# Tuning a nanobody against a cyanobacterial plasmid stabilization protein

The target, a plasmid stabilization system protein from Cyanophyceae (possibly a single domain): MPYQVIISPTAADQIRELTARQRSMVLEGISQQLTSQPTVETRNRKLMRPNPLASWELRIGQLRVYYDVEEEPEAIVEILAVGIKDRNQVRFGDRLWEETDEDS

The starting nanobody (VHH): QVQLQESGGGLVQPGGSLRLSCAASGDLVDFDLMGWYRQAPGHQRELVAVKLNFGPEIYTESVKGRFTISRDNARKMVYLQMNSLKPEDTAVYYCNAISTDGRRASGDAKEYWGQGTQVTVSS

Co-folded model of the target and the binder:
Amino acid sequence: MPYQVIISPTAADQIRELTARQRSMVLEGISQQLTSQPTVETRNRKLMRPNPLASWELRIGQLRVYYDVEEEPEAIVEILAVGIKDRNQVRFGDRLWEETDEDS
Amino acid sequence: QVQLQESGGGLVQPGGSLRLSCAASGDLVDFDLMGWYRQAPGHQRELVAVKLNFGPEIYTESVKGRFTISRDNARKMVYLQMNSLKPEDTAVYYCNAISTDGRRASGDAKEYWGQGTQVTVSS
Repeated sequence: MPYQVIISPTAADQIRELTARQRSMVLEGISQQLTSQPTVETRNRKLMRPNPLASWELRIGQLRVYYDVEEEPEAIVEILAVGIKDRNQVRFGDRLWEETDEDS
Repeated sequence: QVQLQESGGGLVQPGGSLRLSCAASGDLVDFDLMGWYRQAPGHQRELVAVKLNFGPEIYTESVKGRFTISRDNARKMVYLQMNSLKPEDTAVYYCNAISTDGRRASGDAKEYWGQGTQVTVSS
């Protein structure tokens, strides 16, 4: 059963700030990788340690998509943030976020 | 040369429906994705919905369950069916298309925008 993909206001703003190529890549990657098995870990889909951003991370080259998954009442993937990987940080627009906190 | 032309906007009462259409023309009308954005006065242009060649549609949260995007690739059309319209949906709606069949996937994508069509939801 395909999941519906819903983009949060925050993620939509971040997607707007990407180049056209990056937007195409991220939206295609979301459509291809998150709509059938979003909670199955792969090389590119990872369950994250507890954090305030999201439960899941999708990797698309240098792009990072942070999402949550709801199964009830409808199967929904909510895209919460989209950023660009730069070493061990992720850039959301002009803000940086460090993926590895005190546990790593 | 690629051109996008929207139509179907107008004035409608809350709860009403409109169907936006976008026609793509030109010899290079092979798009990886097409979609709709909107811009209200005093706000930045925001994503509404996107349709790729295959896969489910992608929607922004505010339109979930009310709007439906579809494509007719044979006619080079993308549509936005808008139901249960609210005053907050008042905006200029822009058709958008992206082609990545240029020379280099790493840096070159061509992006196209229509001129926009006004949707006004007011009693």

Numbering runs sequentially along each chain, without an antibody scheme. All structures here are predicted and all binding effects are computed from them, not measured.

The site combines a strand and a helix of the target. Binder residues 58 to 61 run alongside the strand at V5 to I7, while the CDR loops meet the helical stretch from A20 to Q32. The binder's framework also reaches the target's R16 and E74. Each candidate is built on, and compared with, the best sequence so far: the working design.

## 1. Positions 33 and 105

The mutations are L to Q at position 33 and A to W at position 105. In CDR1, L33 rests on the target's S24 and L27. In CDR3, A105 makes a backbone hydrogen bond to the target's R21.

Under these mutations, predicted affinity moves sharply downward, and no reliable complex emerges. A polar amide may be a poor partner for the target's L27, though the bulky tryptophan could also be responsible.

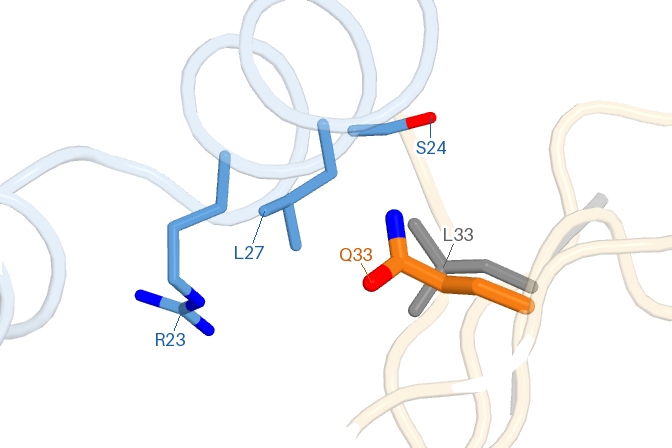
L to Q at position 33 near target R23, S24 and L27, with the old side chain gray, the new one orange and target residues blue. Throughout, dashed lines are the polar contacts of just the one model drawn; some don't hold up in repeat predictions, and the text doesn't count them.

## 2. Positions 56 and 105

This candidate has P to M at position 56 and A to L at position 105. P56, in CDR2, leans on the target's T35, and A105 has its backbone bond to R21.

With this pair, the modelled association seems to deteriorate. M56 reaches the target's S31 as well as T35, and L105 keeps the backbone bond. The contacts don't explain the drop, although replacing proline may loosen the loop.

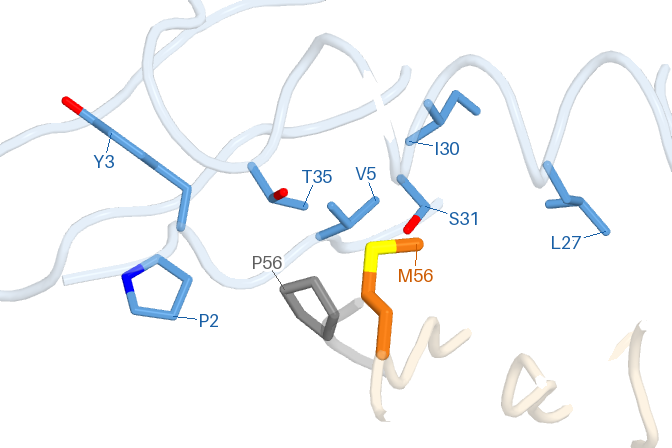
P to M at position 56, with target residues including S31 and T35.

## 3. Positions 52, 54 and 56

CDR2 takes L to N at position 52, F to Q at position 54 and P to K at position 56. On the target, L52 covers L27 and E28, F54 grazes S31, and P56 touches T35.

The predicted consequence for complex formation is a loss. N52 and Q54 hydrogen bond to the target's E28 and Q32, respectively, while K56 shifts to S31. These exposed bonds compete with water and may not repay the packing lost at L27 and T35.

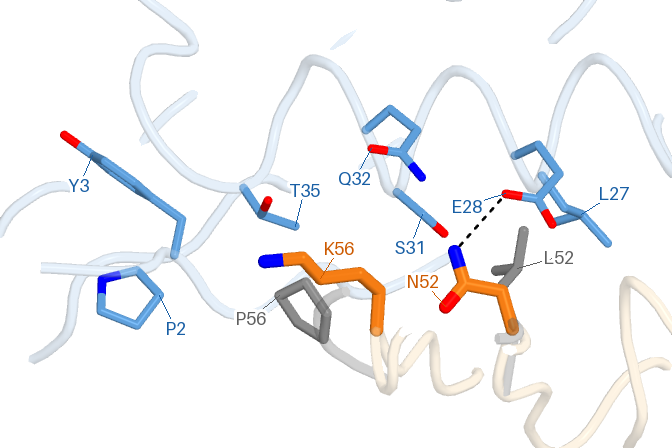
L to N at position 52 and P to K at position 56, near target L27, E28, S31 and T35.

## 4. Positions 58 and 108

Here we have I to L at position 58 and D to L at position 108. I58 sits against the target's V5 and I7, while D108 only brushes R21.

Should the binder carry both, its affinity is expected to fall steeply, with no dependable binding mode. Isoleucine's beta-branched shape suits strands and may matter here, but removing a negative charge near the target's R21 could also hurt.

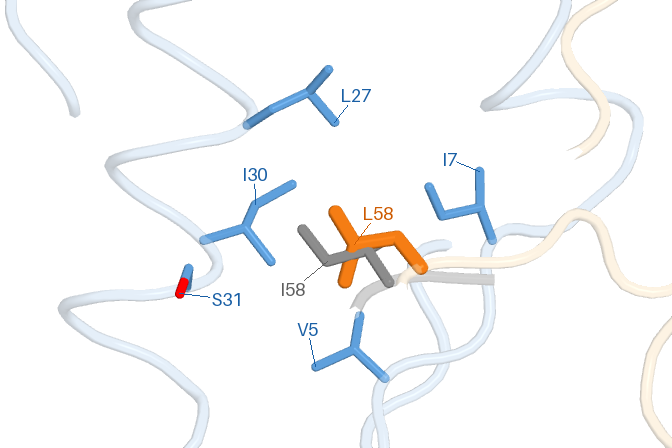
I to L at position 58, with target V5, I7, L27 and I30.

## 5. Positions 32 and 56

The mutations are D to Y at position 32 and P to W at position 56. The binder's D32 skims the target's S24, and P56 lies against T35.

When these aromatics are introduced, the predicted complex is much weaker and its geometry is uncertain. Either ring may be too large for its place beside the helix.

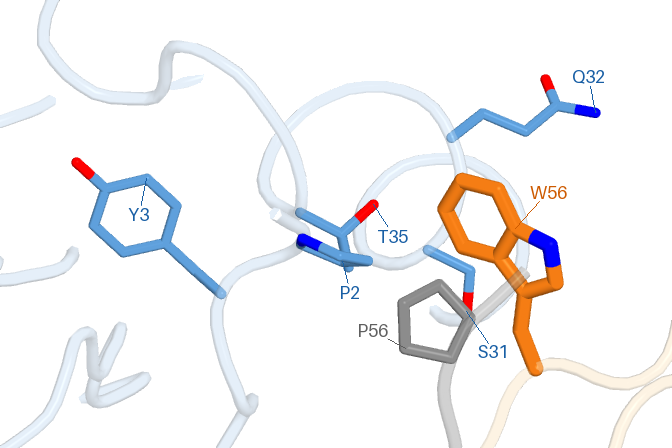
P to W at position 56, near target S31, Q32 and T35.

## 6. Positions 33 and 107

This candidate has L to Y at position 33 and G to Y at position 107. L33 contacts the target's S24 and L27, and G107 hardly reaches R21.

Under the two tyrosines, computed affinity moves downward. Y33 keeps leucine's partners and Y107 remains marginal, so the contacts offer no explanation. A poorer fit at 33 or lost glycine flexibility at 107 is plausible.

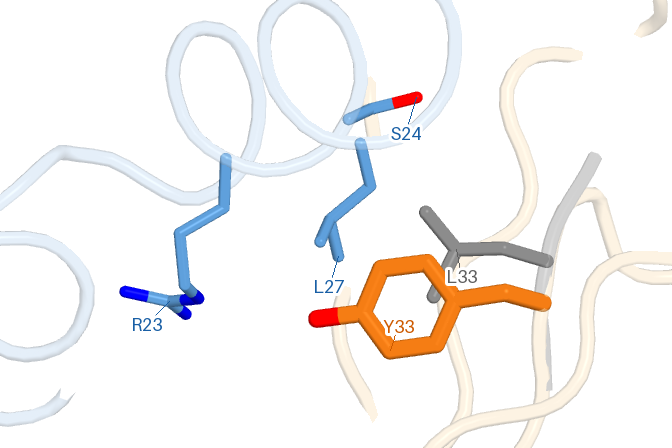
L to Y at position 33, beside target R23, S24 and L27.

## 7. Positions 106 and 107

CDR3 takes S to F at position 106 and G to V at position 107. Both original residues just graze the target's R21.

With these mutations, the predicted association seems to deteriorate badly. F106 gains a backbone bond to the target's R21 and packs against R21 and M25, while V107 stays peripheral. However, the binder's K64 loses its salt bridge to E74, and A109 leaves the target's A20. The local gain may come at the cost of shifting the whole binder.

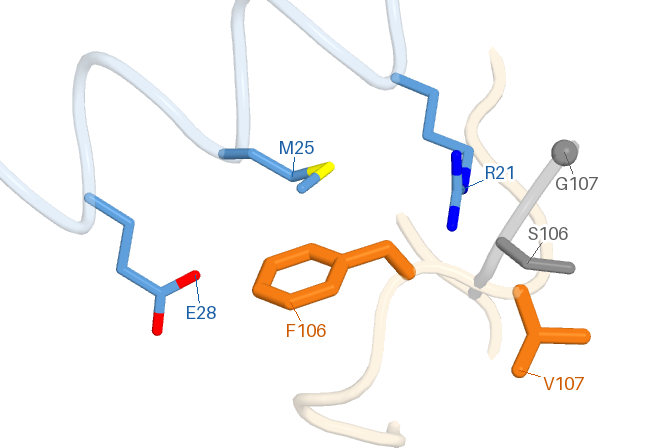
S to F at position 106 and G to V at position 107 near target R21, M25 and E28, with the old binder superposed on the new pose.

## 8. Positions 33, 52 and 56

The mutations are L to G at position 33, L to K at position 52 and P to M at position 56. Both leucines touch the target's L27, and the proline touches T35.

The computed effect on complex formation is a large loss, leaving no trustworthy pose. Stripping both leucines from the target's L27 probably outweighs any attraction between the new lysine and nearby E28.

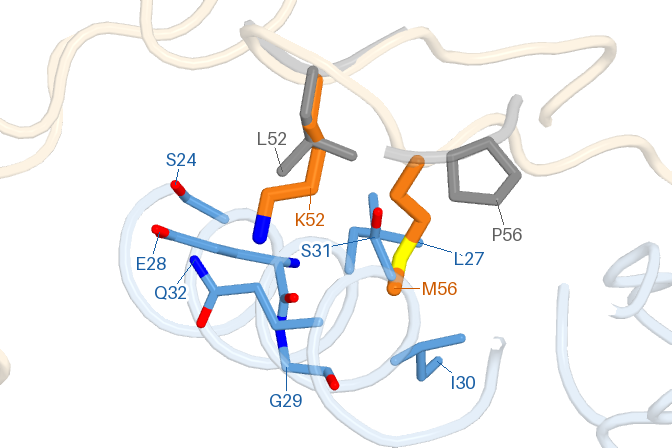
P to M at position 56 and L to K at position 52, overlaid on the earlier design's pose near target L27, E28 and S31.

## 9. Positions 56, 102 and 106

Here we have P to V at position 56, G to Y at position 102 and S to T at position 106. P56 meets the target's T35, G102 has no steady partner, and S106 brushes R21.

Should the binder carry all three, its affinity is predicted to rise, so this becomes the working design. V56 keeps the target's T35 and adds a backbone bond to S31, Y102 hydrogen bonds to E28, and T106 stays marginal. The binder's D32 also gains a bond to S24, although T60 loses one to I7. Extra bonding along the helix may explain the gain, but no mutation can be credited alone.

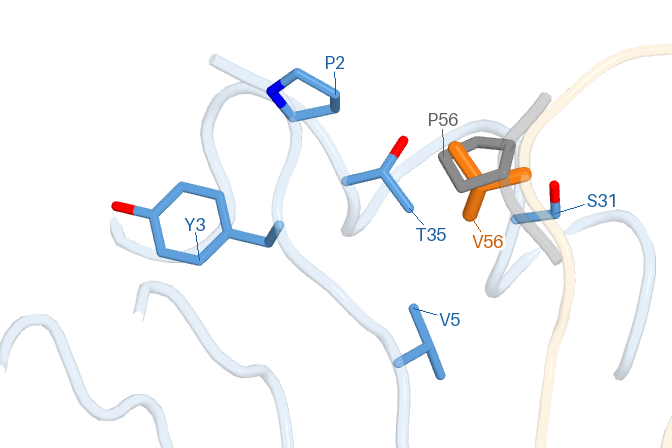
P to V at position 56, with target V5, S31 and T35.

## 10. Positions 55 and 56

This candidate has G to H at position 55 and V to S at position 56. G55 grazes the target's S31, while V56 bonds to S31 through its backbone and rests on T35.

When these are introduced, the modelled complex is far weaker. S56 hydrogen bonds to the target's S31 but abandons T35, and H55 finds no steady partner. The binder's D32 loses its bond while T60 regains its own. Lost nonpolar packing or a strained turn without glycine could be the cause.

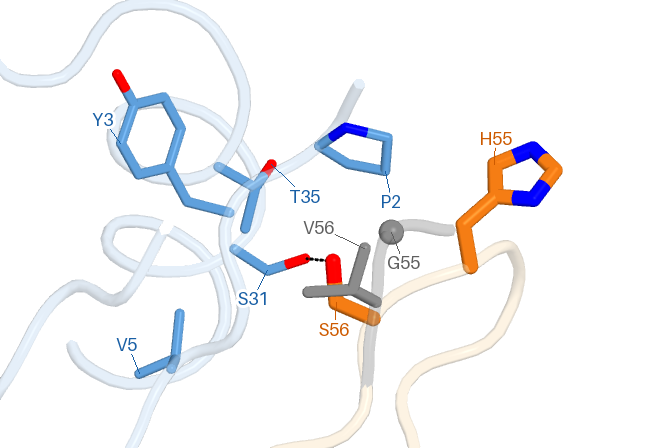
V to S at position 56 and G to H at position 55, near target S31 and T35.

## 11. Positions 52, 56 and 102

The mutations are L to F at position 52, V to I at position 56 and Y to G at position 102. On the target, L52 covers L27 and E28, V56 meets S31 and T35, and Y102 bonds to E28.

Under this combination, predicted affinity moves far downward, and the binder cannot be placed reliably. Two larger side chains may crowd the helix just as the tyrosine's bond is removed.

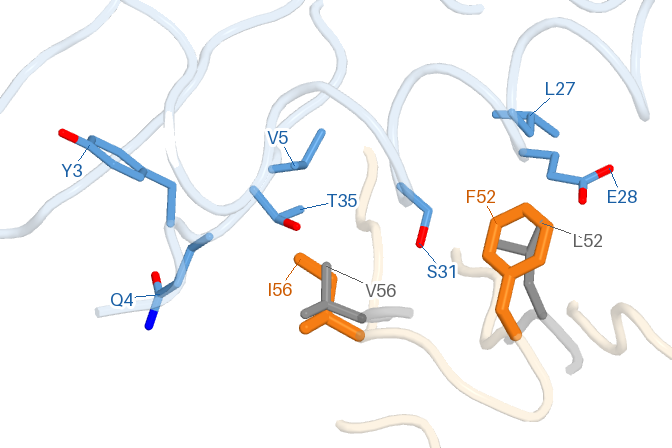
V to I at position 56 and L to F at position 52, near target L27, E28, S31 and T35.

## 12. Positions 53 and 103

Here we have N to L at position 53 and R to S at position 103. Neither original residue touches the target consistently.

With this pair, the computed association seems to improve, and both mutations enter the working design. Neither new residue makes steady contact, but the binder's V56 now packs against S31 and T60 regains its bond to the I7 backbone, while K64 loses touch with I76. The benefit looks indirect, perhaps through loop shape or less positive charge near an arginine-rich helix.

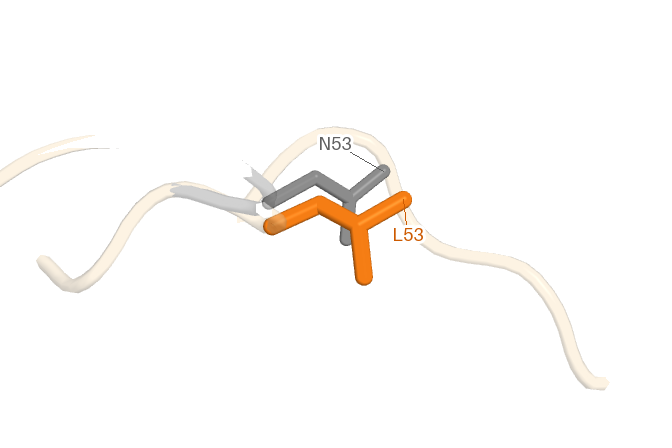
N to L at position 53, with no target residue close enough to draw.

## 13. Positions 32 and 58

This candidate has D to T at position 32 and I to G at position 58. The binder's D32 now only skims the target's S24, while I58 covers V5 and I7.

The predicted result for complex formation is a heavy loss. T32 bonds to the target's E28, but G58 scarcely reaches V5, and the binder's L33, V50 and L52 each lose a helix contact. Removing isoleucine probably leaves a hydrophobic gap, though T32 may also shift the binder.

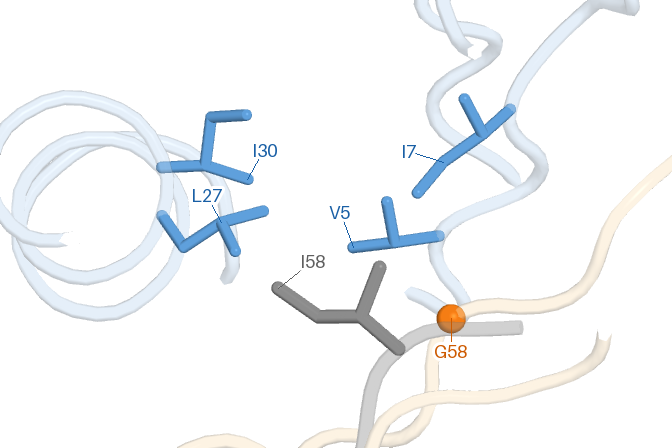
I to G at position 58, with target V5, I7, L27 and I30.

## 14. Positions 33 and 52

The mutations are L to H at position 33 and L to Y at position 52. L33 rests on the target's S24 and L27, and L52 now lies against E28 and S31.

Should the binder carry these, its affinity is expected to fall sharply, with no credible pose. Rigid, partly polar rings probably fit this helix face less well than leucines do.

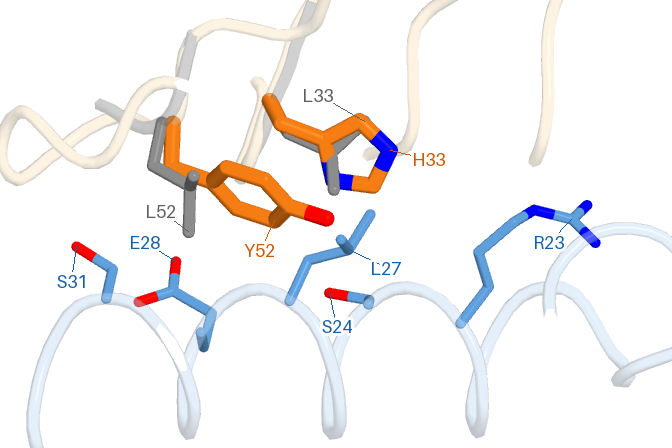
L to Y at position 52 and L to H at position 33, overlaid on the earlier design's pose near target S24, L27, E28 and S31.

## 15. Positions 54 and 105

Here we have F to N at position 54 and A to P at position 105. In the working design, neither residue has a steady target contact.

When these are introduced, the predicted complex is tighter, and both are carried forward. N54 hydrogen bonds to the target's S31, while V56 gives up its backbone bond to that serine. Swapping an idle hydrophobic ring for a small polar group may help. P105 makes no steady contact but could stiffen CDR3.

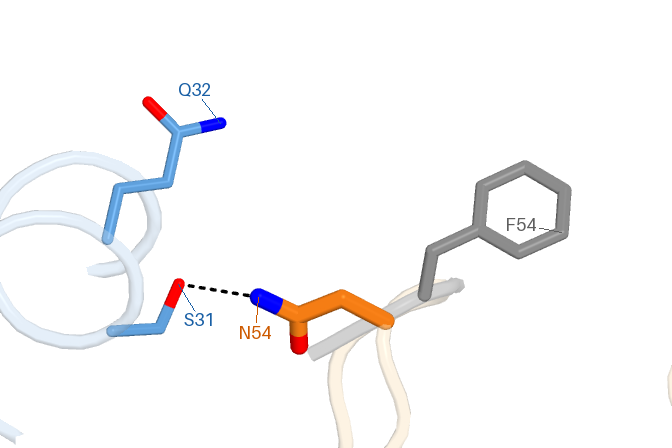
F to N at position 54, beside target S31 and Q32.

## 16. Positions 52 and 59

This candidate has L to F at position 52 and Y to H at position 59. L52 contacts the target's E28 and S31, while Y59 pairs backbone to backbone with V5 and I7.

Under these mutations, modelled affinity moves steeply downward. H59 preserves the pairing and F52 adds the target's L27, but L33 loses S24, N54 its bond to S31, and V56 its contact with T35. The ring at 52 may push its neighbors off the helix, though histidine's share is unknown.

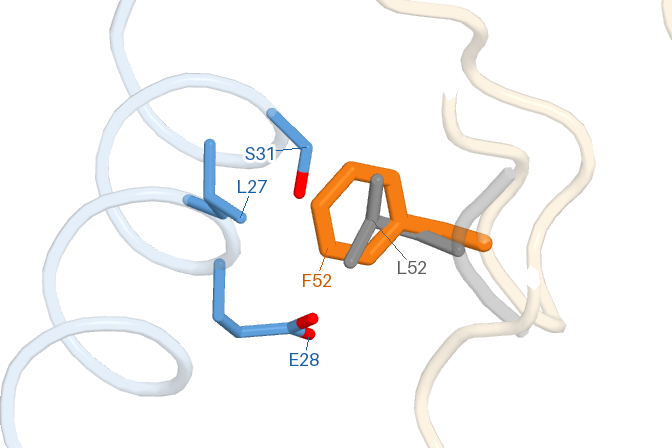
L to F at position 52, against target L27, E28 and S31.

## 17. Positions 32 and 59

The mutations are D to Y at position 32 and Y to F at position 59. The binder's D32 hydrogen bonds to the target's S24, and Y59 pairs with the strand.

With this pair, the predicted association seems to deteriorate severely. F59 keeps the backbone bonds, but Y32 moves onto the target's E28, and the binder's L33, V50 and L52 each lose a helix contact. Candidate 13 loses the same contacts, which suggests that replacing D32 contributes.

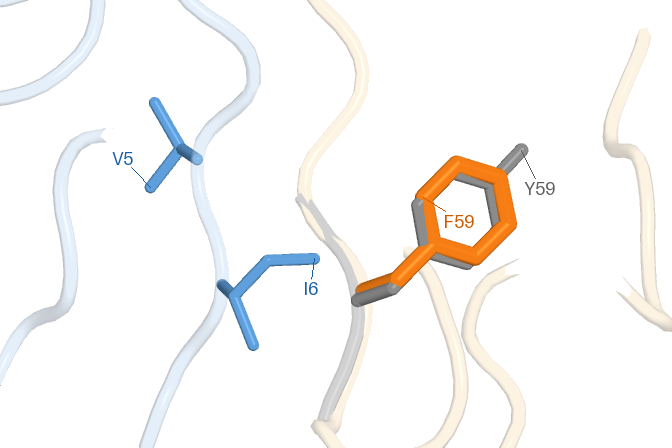
Y to F at position 59, beside target V5 and I6.

## 18. Positions 52 and 59

Here we have L to I at position 52 and Y to L at position 59. L52 touches the target's E28 and S31, and Y59 bonds to the backbone of V5 and I7.

The computed effect on complex formation is essentially nil, so the working design stays. I52 adds the target's L27, L59 keeps the strand pairing, and V56 takes over from N54 in bonding to S31. Similar aliphatic bulk at 52 and a largely backbone role at 59 probably explain the tolerance.

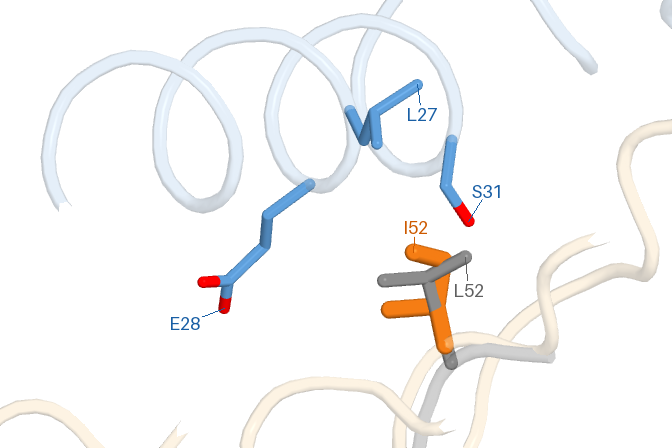
L to I at position 52, against target L27, E28 and S31.

## The resulting design

The best design is candidate 15, which includes the mutations from candidates 9 and 12. It is predicted to bind far better than the start, with a confidently modelled interface.

Its sequence: QVQLQESGGGLVQPGGSLRLSCAASGDLVDFDLMGWYRQAPGHQRELVAVKLLNGVEIYTESVKGRFTISRDNARKMVYLQMNSLKPEDTAVYYCNAISTDYSRPTGDAKEYWGQGTQVTVSS

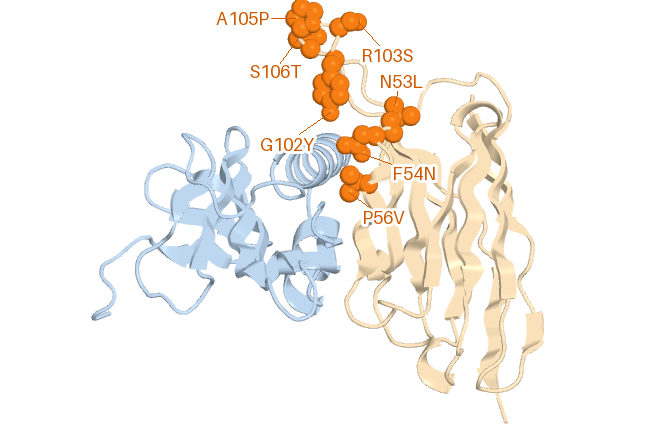
The final complex, with the target pale blue, the binder pale orange and side chains that differ from the start as orange spheres.

## What this target wants

Along the target's strand, the predictions favor backbone pairing through binder positions 59 and 61, with isoleucine at 58 covering V5 and I7. Position 59 can accept leucine, at least alongside I52.

Along the helix, they favor aliphatic side chains of moderate size: leucine at 33 and valine at 50 against L27, leucine or isoleucine at 52, and valine at 56 against S31 and T35. Small polar residues suit the edges, with the binder's D32 bonding to S24 and N54 to S31.

In the final model, the binder's Y102, G107 and A109 meet the target's R21, and I98 rests on A20. Salt bridges join binder K64 to E74 and binder E111 to R23, though neither is tested by mutation.

The predictions disfavor rings or polar residues at 33 and 52, long or bulky residues at 56, and replacing D32, I58 or G107. Since every candidate changes several residues, these preferences are inferences. Overall, the models reward refining the loop edges while keeping the existing hydrophobic packing intact.